Student: The target is the HTH-type transcriptional activator HxlR from Actinomycetes.

Target sequence: MASVENVTGPTFDPYERGCPSRDLLDQIGSKWAVLVLGELGRNGTSRFGRLRQALEGVSEKMLTQTLRTLERDGLISRTVYPEVPPHVEYELTALGQTLREPLKALTEWSVTHIEEVITAREEYDGRTGRSR

Starting minibinder: SEEARREIRRLKRELRRLLKRYIRLVKKLPGGHDEDEFDDIKFMLTQALEGDEFDDDAEVFRRLIRFLRRRIREAEAAQ

Backbone model:
Amino acid sequence: MASVENVTGPTFDPYERGCPSRDLLDQIGSKWAVLVLGELGRNGTSRFGRLRQALEGVSEKMLTQTLRTLERDGLISRTVYPEVPPHVEYELTALGQTLREPLKALTEWSVTHIEEVITAREEYDGRTGRSR
Amino acid sequence: SEEARREIRRLKRELRRLLKRYIRLVKKLPGGHDEDEFDDIKFMLTQALEGDEFDDDAEVFRRLIRFLRRRIREAEAAQ
């Protein structure tokens, strides 16, 4: 995303090939990115260890990579405390705060409708003989 | 200065050695350990060693070394 030929301004369209917002959507739309942003939105500034505990099943490597990507996009900020005990904290930036409501709506939708989705998936797999 | 940079490199080498020892000892503790705190300490120290954020402040590294030496002594005593 470092080299974009488009002129700055209101001409970005995610339905066009080469639009840099497609890469952003890939990054913020990944499972762990959505959950990290959601957790920071719900509980505010959080230590790395706390985030890892809250995101059950995430590996240290995956969480580290997710946090690095979000920091690089300016959606979270990192503060290192070389104190006793040493730790790292993350919080949403002002830009990251603008994602709170969209991502909250998305995760709430997923929880509210997951049983319907599973039923539809099972009916599809029964008709087609597939399991996905 | 060159002397300051040499001192930082020396401190980072010692901190790396202590971190490896700390990780090994904590994982062997018979009563287990605090997973959150362990993750915090390991992660923060790894960030300090791999990056350059504190490469102009030797006292940060001296504090971290003292911290790990204390935690290693505590872990050894718990054996």

Tutor: All structures and binding effects here are predictions, not measurements.

Student: The first step is D40I. The binder's Asp40 touches the target's Arg47 and His87 and hydrogen-bonds to the backbone of Phe48 and Gly49. True or false: the variant would outperform the starting sequence.

Tutor: False, it is predicted to underperform badly. No reliable bound arrangement emerges, probably because isoleucine's side chain cannot make those hydrogen bonds.

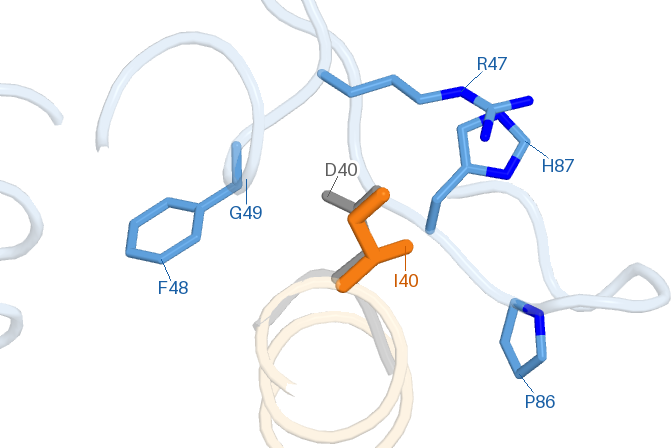
D40I overlaid on the earlier pose, with the old side chain gray, the new one orange, and target residues including Arg47, Phe48, Gly49 and His87 blue. These views use one predicted model apiece and draw its polar contacts as dashes; the text follows the consensus of the predictions, so the two can differ.

Student: Binder Phe67 rests on target Val84, Pro85 and Pro86. What does F67E do to affinity?

Tutor: It lowers predicted affinity. Glutamate keeps only Pro86, and its charge likely suits this nonpolar loop poorly.

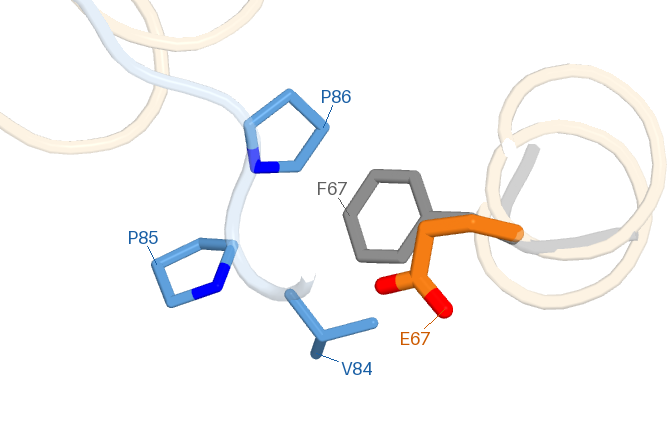
F67E beside target Val84, Pro85 and Pro86.

Student: Binder Phe54 lies against target Val80 and Pro82. What happens to binding with F54Y?

Tutor: Modelled binding gets much weaker. Tyrosine loses Pro82, and binder Gln47 loses its hydrogen bond to target Arg78. The added hydroxyl may fit this greasy patch badly.

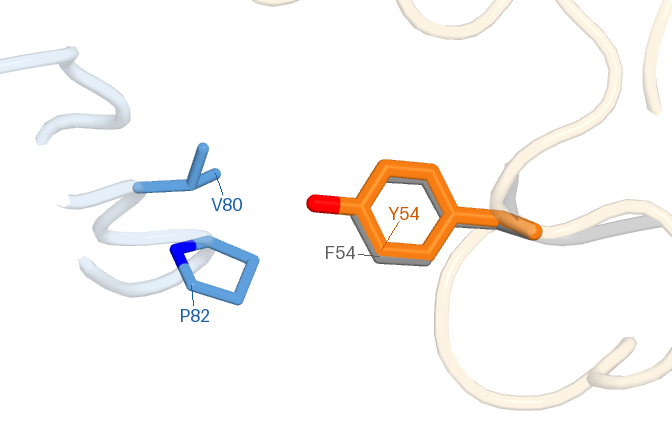
F54Y near target Val80 and Pro82, with the old binder overlaid on the new pose.

Student: Binder Ile41 touches target Pro85. True or false: I41V would beat the parent sequence.

Tutor: False, they are predicted to tie, so isoleucine stays. Valine meets target Pro86 instead, apparently an even trade.

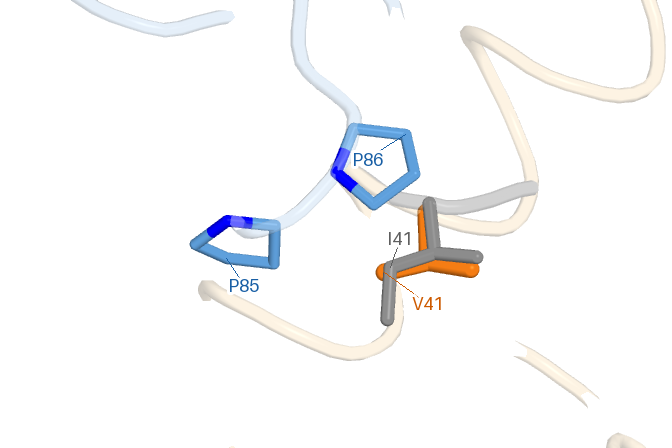
I41V beside target Pro85 and Pro86.

Student: Binder Gln47 hydrogen-bonds to target Arg78. What does Q47F do to affinity?

Tutor: Computed affinity falls. The ring lies against target Arg78 and Val80, but that arginine loses both the hydrogen bond and its salt bridge to binder Glu53. Packing seems an incomplete substitute.

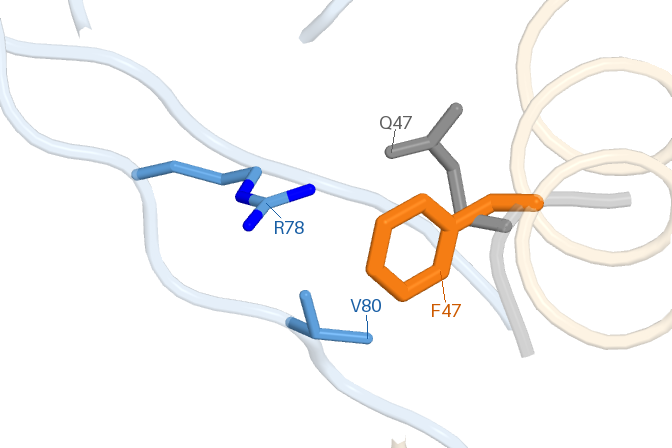
Q47F beside target Arg78 and Val80.

Student: What happens if that same Arg78 partner takes the mutation Q47A?

Tutor: Predicted binding weakens sharply, and the binder's placement becomes uncertain. Alanine presumably offers neither glutamine's hydrogen bond nor phenylalanine's packing.

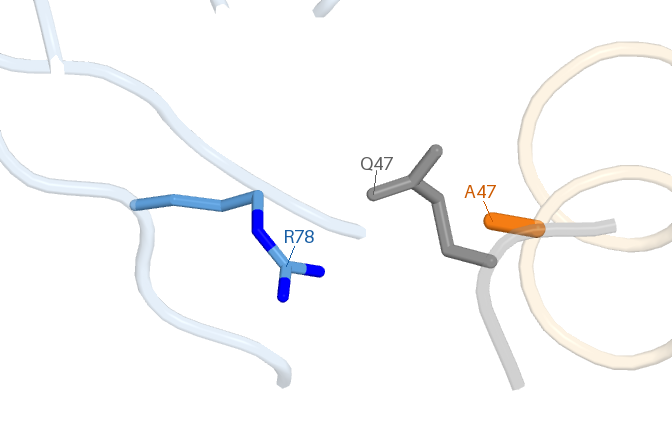
Q47A beside target Arg78.

Student: Binder Glu53 forms a salt bridge with target Arg78 and touches Val80. True or false: E53D would outperform the parent sequence.

Tutor: False, a tie is expected, and glutamate stays. The shorter aspartate keeps the bridge but loses Val80, suggesting that contact matters little.

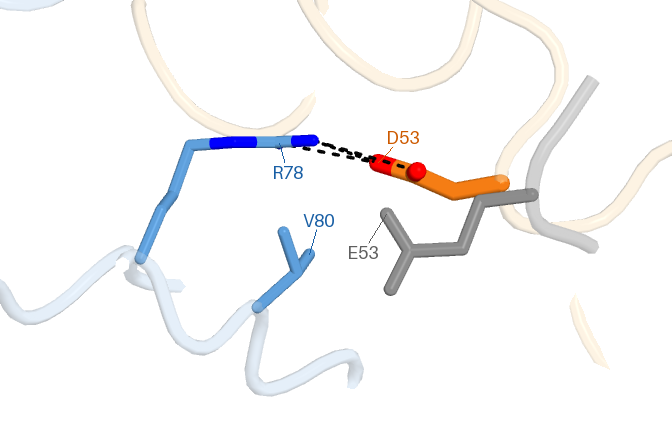
E53D beside target Arg78 and Val80.

Student: Binder Met44 sits among target Val80, Pro82, Pro86, His87 and Val88. What does M44G do to affinity?

Tutor: Predicted affinity holds steady, so the mutation is not kept. Glycine only grazes Val80, His87 and Val88, and binder Glu53 loses its salt bridge. However, binder Ile41 gains target Pro86, and binder Gln47 gains target Val80 and Val88, which may compensate.

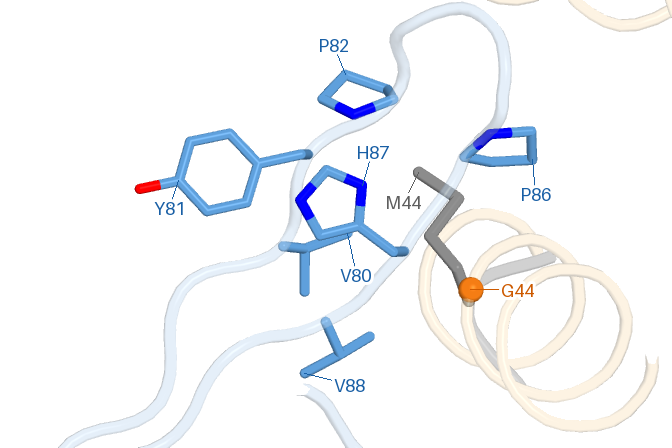
M44G among target Val80, Pro82, Pro86, His87 and Val88.

Student: Binder Phe43 nestles against target Phe48, Thr64, Val88 and Tyr90. What happens if we go with F43R?

Tutor: Modelled binding gets far weaker, with no dependable complex. A long, positively charged side chain probably cannot settle into this largely hydrophobic pocket.

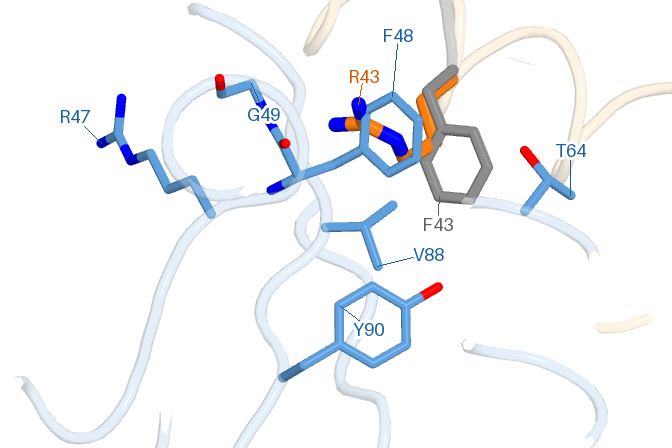
F43R overlaid on the earlier pose, near target Phe48, Thr64, Val88 and Tyr90.

Student: Binder Leu45 touches target Pro86. True or false: L45Y would bind better than the parent sequence.

Tutor: False, it is predicted to do far worse. Tyrosine still reaches Pro86, but binder Asp36, Ile41 and Gln47 lose target Gly49, Pro85 and Arg78, respectively. The larger ring may nudge their shared helix out of position.

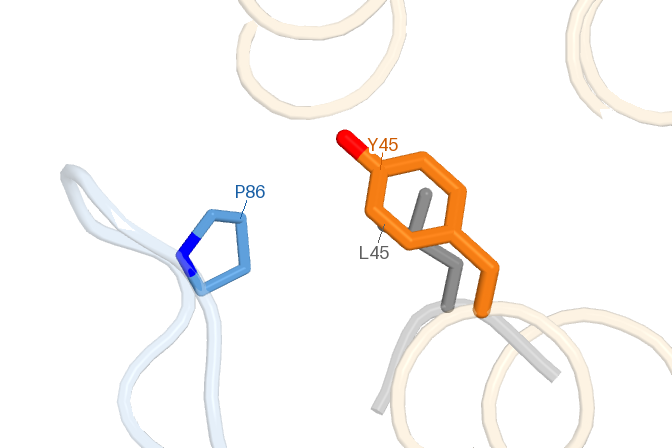
L45Y beside target Pro86.

Student: Back to binder Met44, in its cleft between target Val80 and Val88. What does M44Q do to affinity?

Tutor: It greatly lowers computed affinity, leaving no convincing bound structure. Since glycine is tolerated, the likely trouble is burying a polar amide rather than losing methionine.

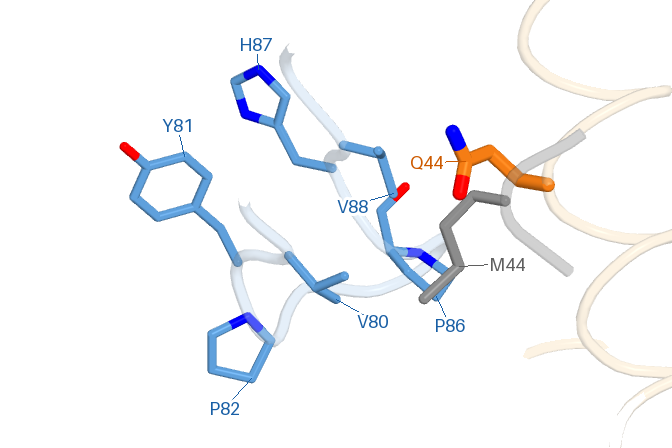
M44Q among target Val80, Pro82, Pro86, His87 and Val88.

Student: What happens with F67V, where the binder's ring covers target Val84, Pro85 and Pro86?

Tutor: Binding is expected to weaken. Like glutamate, valine reaches only Pro86, so spanning this loop seems to take size as well as hydrophobicity.

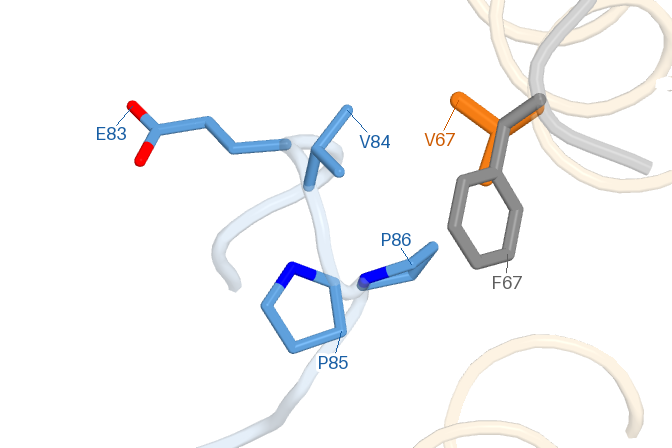
F67V beside target Glu83, Val84, Pro85 and Pro86.

Student: F54R replaces the binder's ring on target Val80 and Pro82. True or false: it would outperform the parent sequence.

Tutor: False, its predicted binding is far poorer, and its position is unresolved. Together with tyrosine, this suggests the patch resists polar groups.

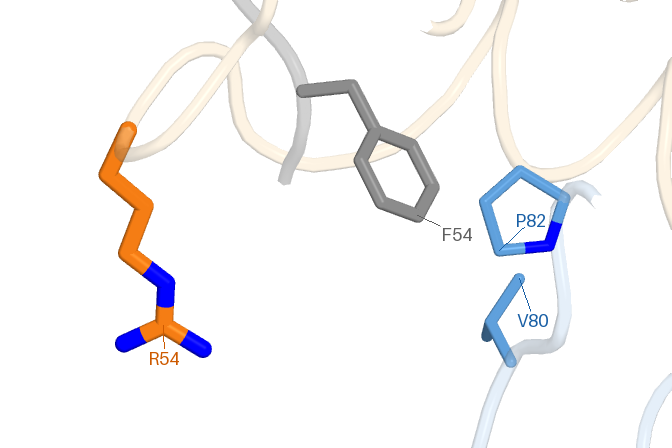
F54R overlaid on the earlier pose, near target Val80 and Pro82.

Student: What does F43D do to affinity, given the binder ring's contacts with target Phe48, Thr64, Val88 and Tyr90?

Tutor: It lowers modelled affinity. Aspartate keeps Phe48 and hydrogen-bonds to Tyr90, but loses the other two. Binder Gln47 also bonds to Tyr90, and binder Glu50 pairs with target Arg68, perhaps explaining why this costs less than arginine does.

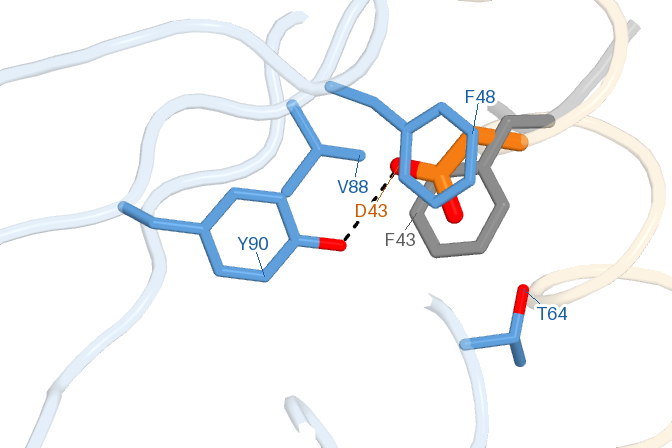
F43D among target Phe48, Thr64, Val88 and Tyr90.

Student: What happens with M44A, where the binder's methionine contacts target Val80, Pro82, Pro86, His87 and Val88?

Tutor: Predicted binding improves, and this becomes the parent sequence. Alanine touches just Pro86 and His87. Binder Ile41 gains target Pro86 and binder Arg63 gains target Val84, though binder Glu53 loses its salt bridge. A methyl group may let the surfaces settle together while supplying packing that glycine lacks.

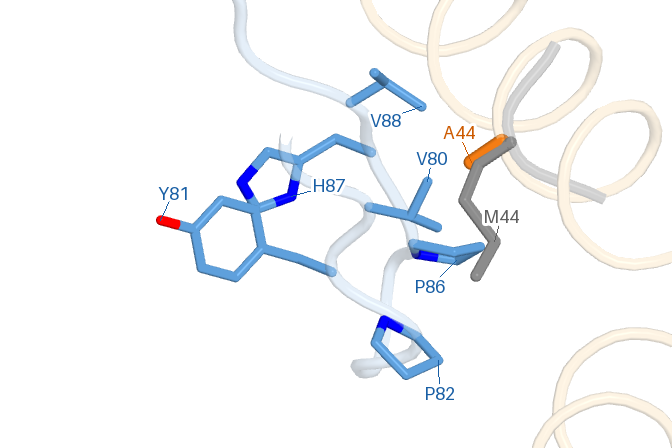
M44A among target Val80, Pro82, Pro86, His87 and Val88.

Student: Binder Ala48, a helical turn along, has no consistent target contact. True or false: adding A48I would beat the new parent sequence.

Tutor: True, it is predicted to bind better, so both mutations carry forward. Isoleucine reaches target Val80 and Pro82, while binder Asp36 loses target Gly49. The gain plausibly comes from covering nonpolar surface that M44A leaves open.

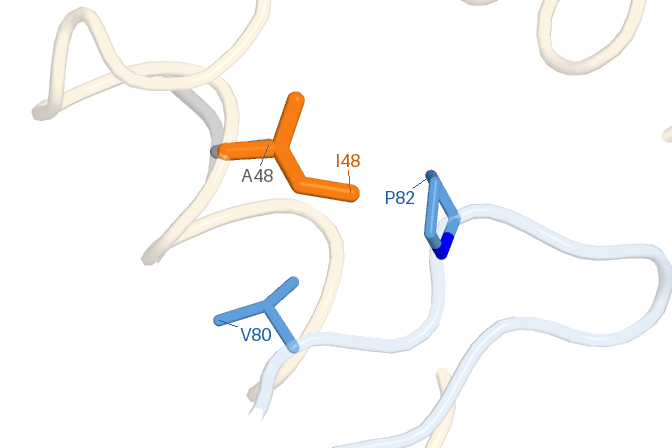
A48I beside target Val80 and Pro82.

Student: Binder Ala58, in the third helix, also lacks a lasting target contact. What does A58P do to affinity?

Tutor: Nothing meaningful in the predictions, so alanine stays. Proline makes no steady contact either, which probably explains the tie.

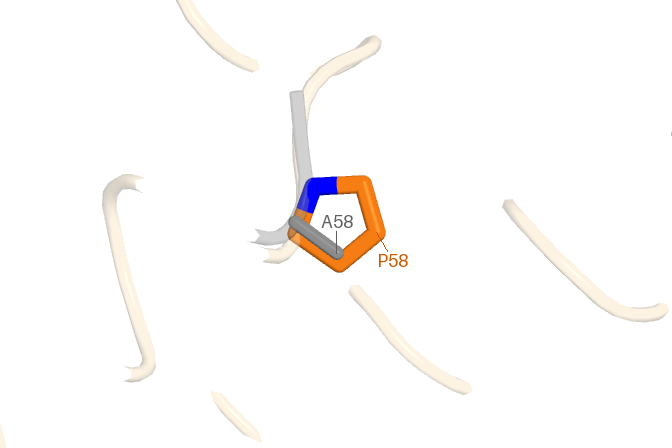
A58P, with no target residue close enough to show.

Student: Binder Asp39 touches target Phe48 and forms a salt bridge with Arg52. What happens with D39F?

Tutor: Computed binding is roughly unchanged, and aspartate stays. The ring lies against target Phe48, Arg52 and Glu60, binder Glu35 takes over the bridge, and binder Asp36 regains target Gly49. Gains and losses appear to cancel.

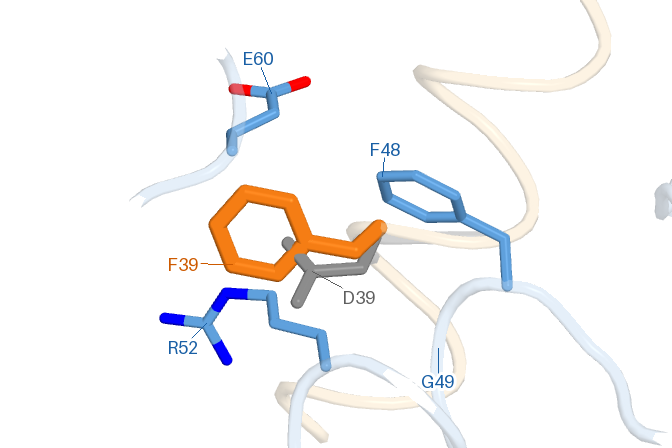
D39F beside target Phe48, Gly49, Arg52 and Glu60.

Student: Which sequence ranks best across these steps?

Tutor: The one carrying M44A and A48I, predicted to bind far better than the start, with a confidently modelled interface: SEEARREIRRLKRELRRLLKRYIRLVKKLPGGHDEDEFDDIKFALTQILEGDEFDDDAEVFRRLIRFLRRRIREAEAAQ

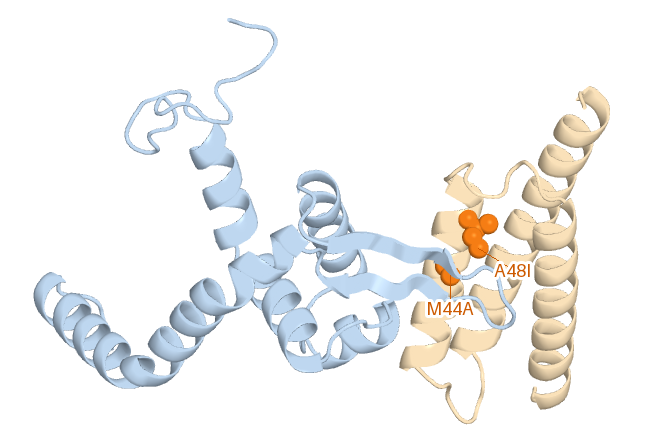
The final complex, with the target pale blue, the binder pale orange, and binder Ala44 and Ile48 as orange spheres.

Student: So what does this target want from a binder?

Tutor: The predictions favor nonpolar packing held in place by polar anchors, mostly on the binder's second helix. Binder Asp40 supplies a carboxylate for the target's Gly49 backbone and Arg47, and binder Gln47 supplies a hydrogen bond to target Arg78. Phenylalanine is favored at three binder positions: 43 in the pocket by target Phe48 and Tyr90, 54 on target Val80 and Pro82, and 67 across target Val84 to Pro86. Small alanine suits binder position 44, with a larger hydrophobic isoleucine nearby at 48.

Binder positions 39, 41, 53 and 58 each tolerate the one mutation tried, without gain. The predictions argue against removing the hydrogen bonds at 40 or 47, putting charge at 43, 54 or 67, shrinking 67, burying an amide at 44, or placing tyrosine at 45 or 54.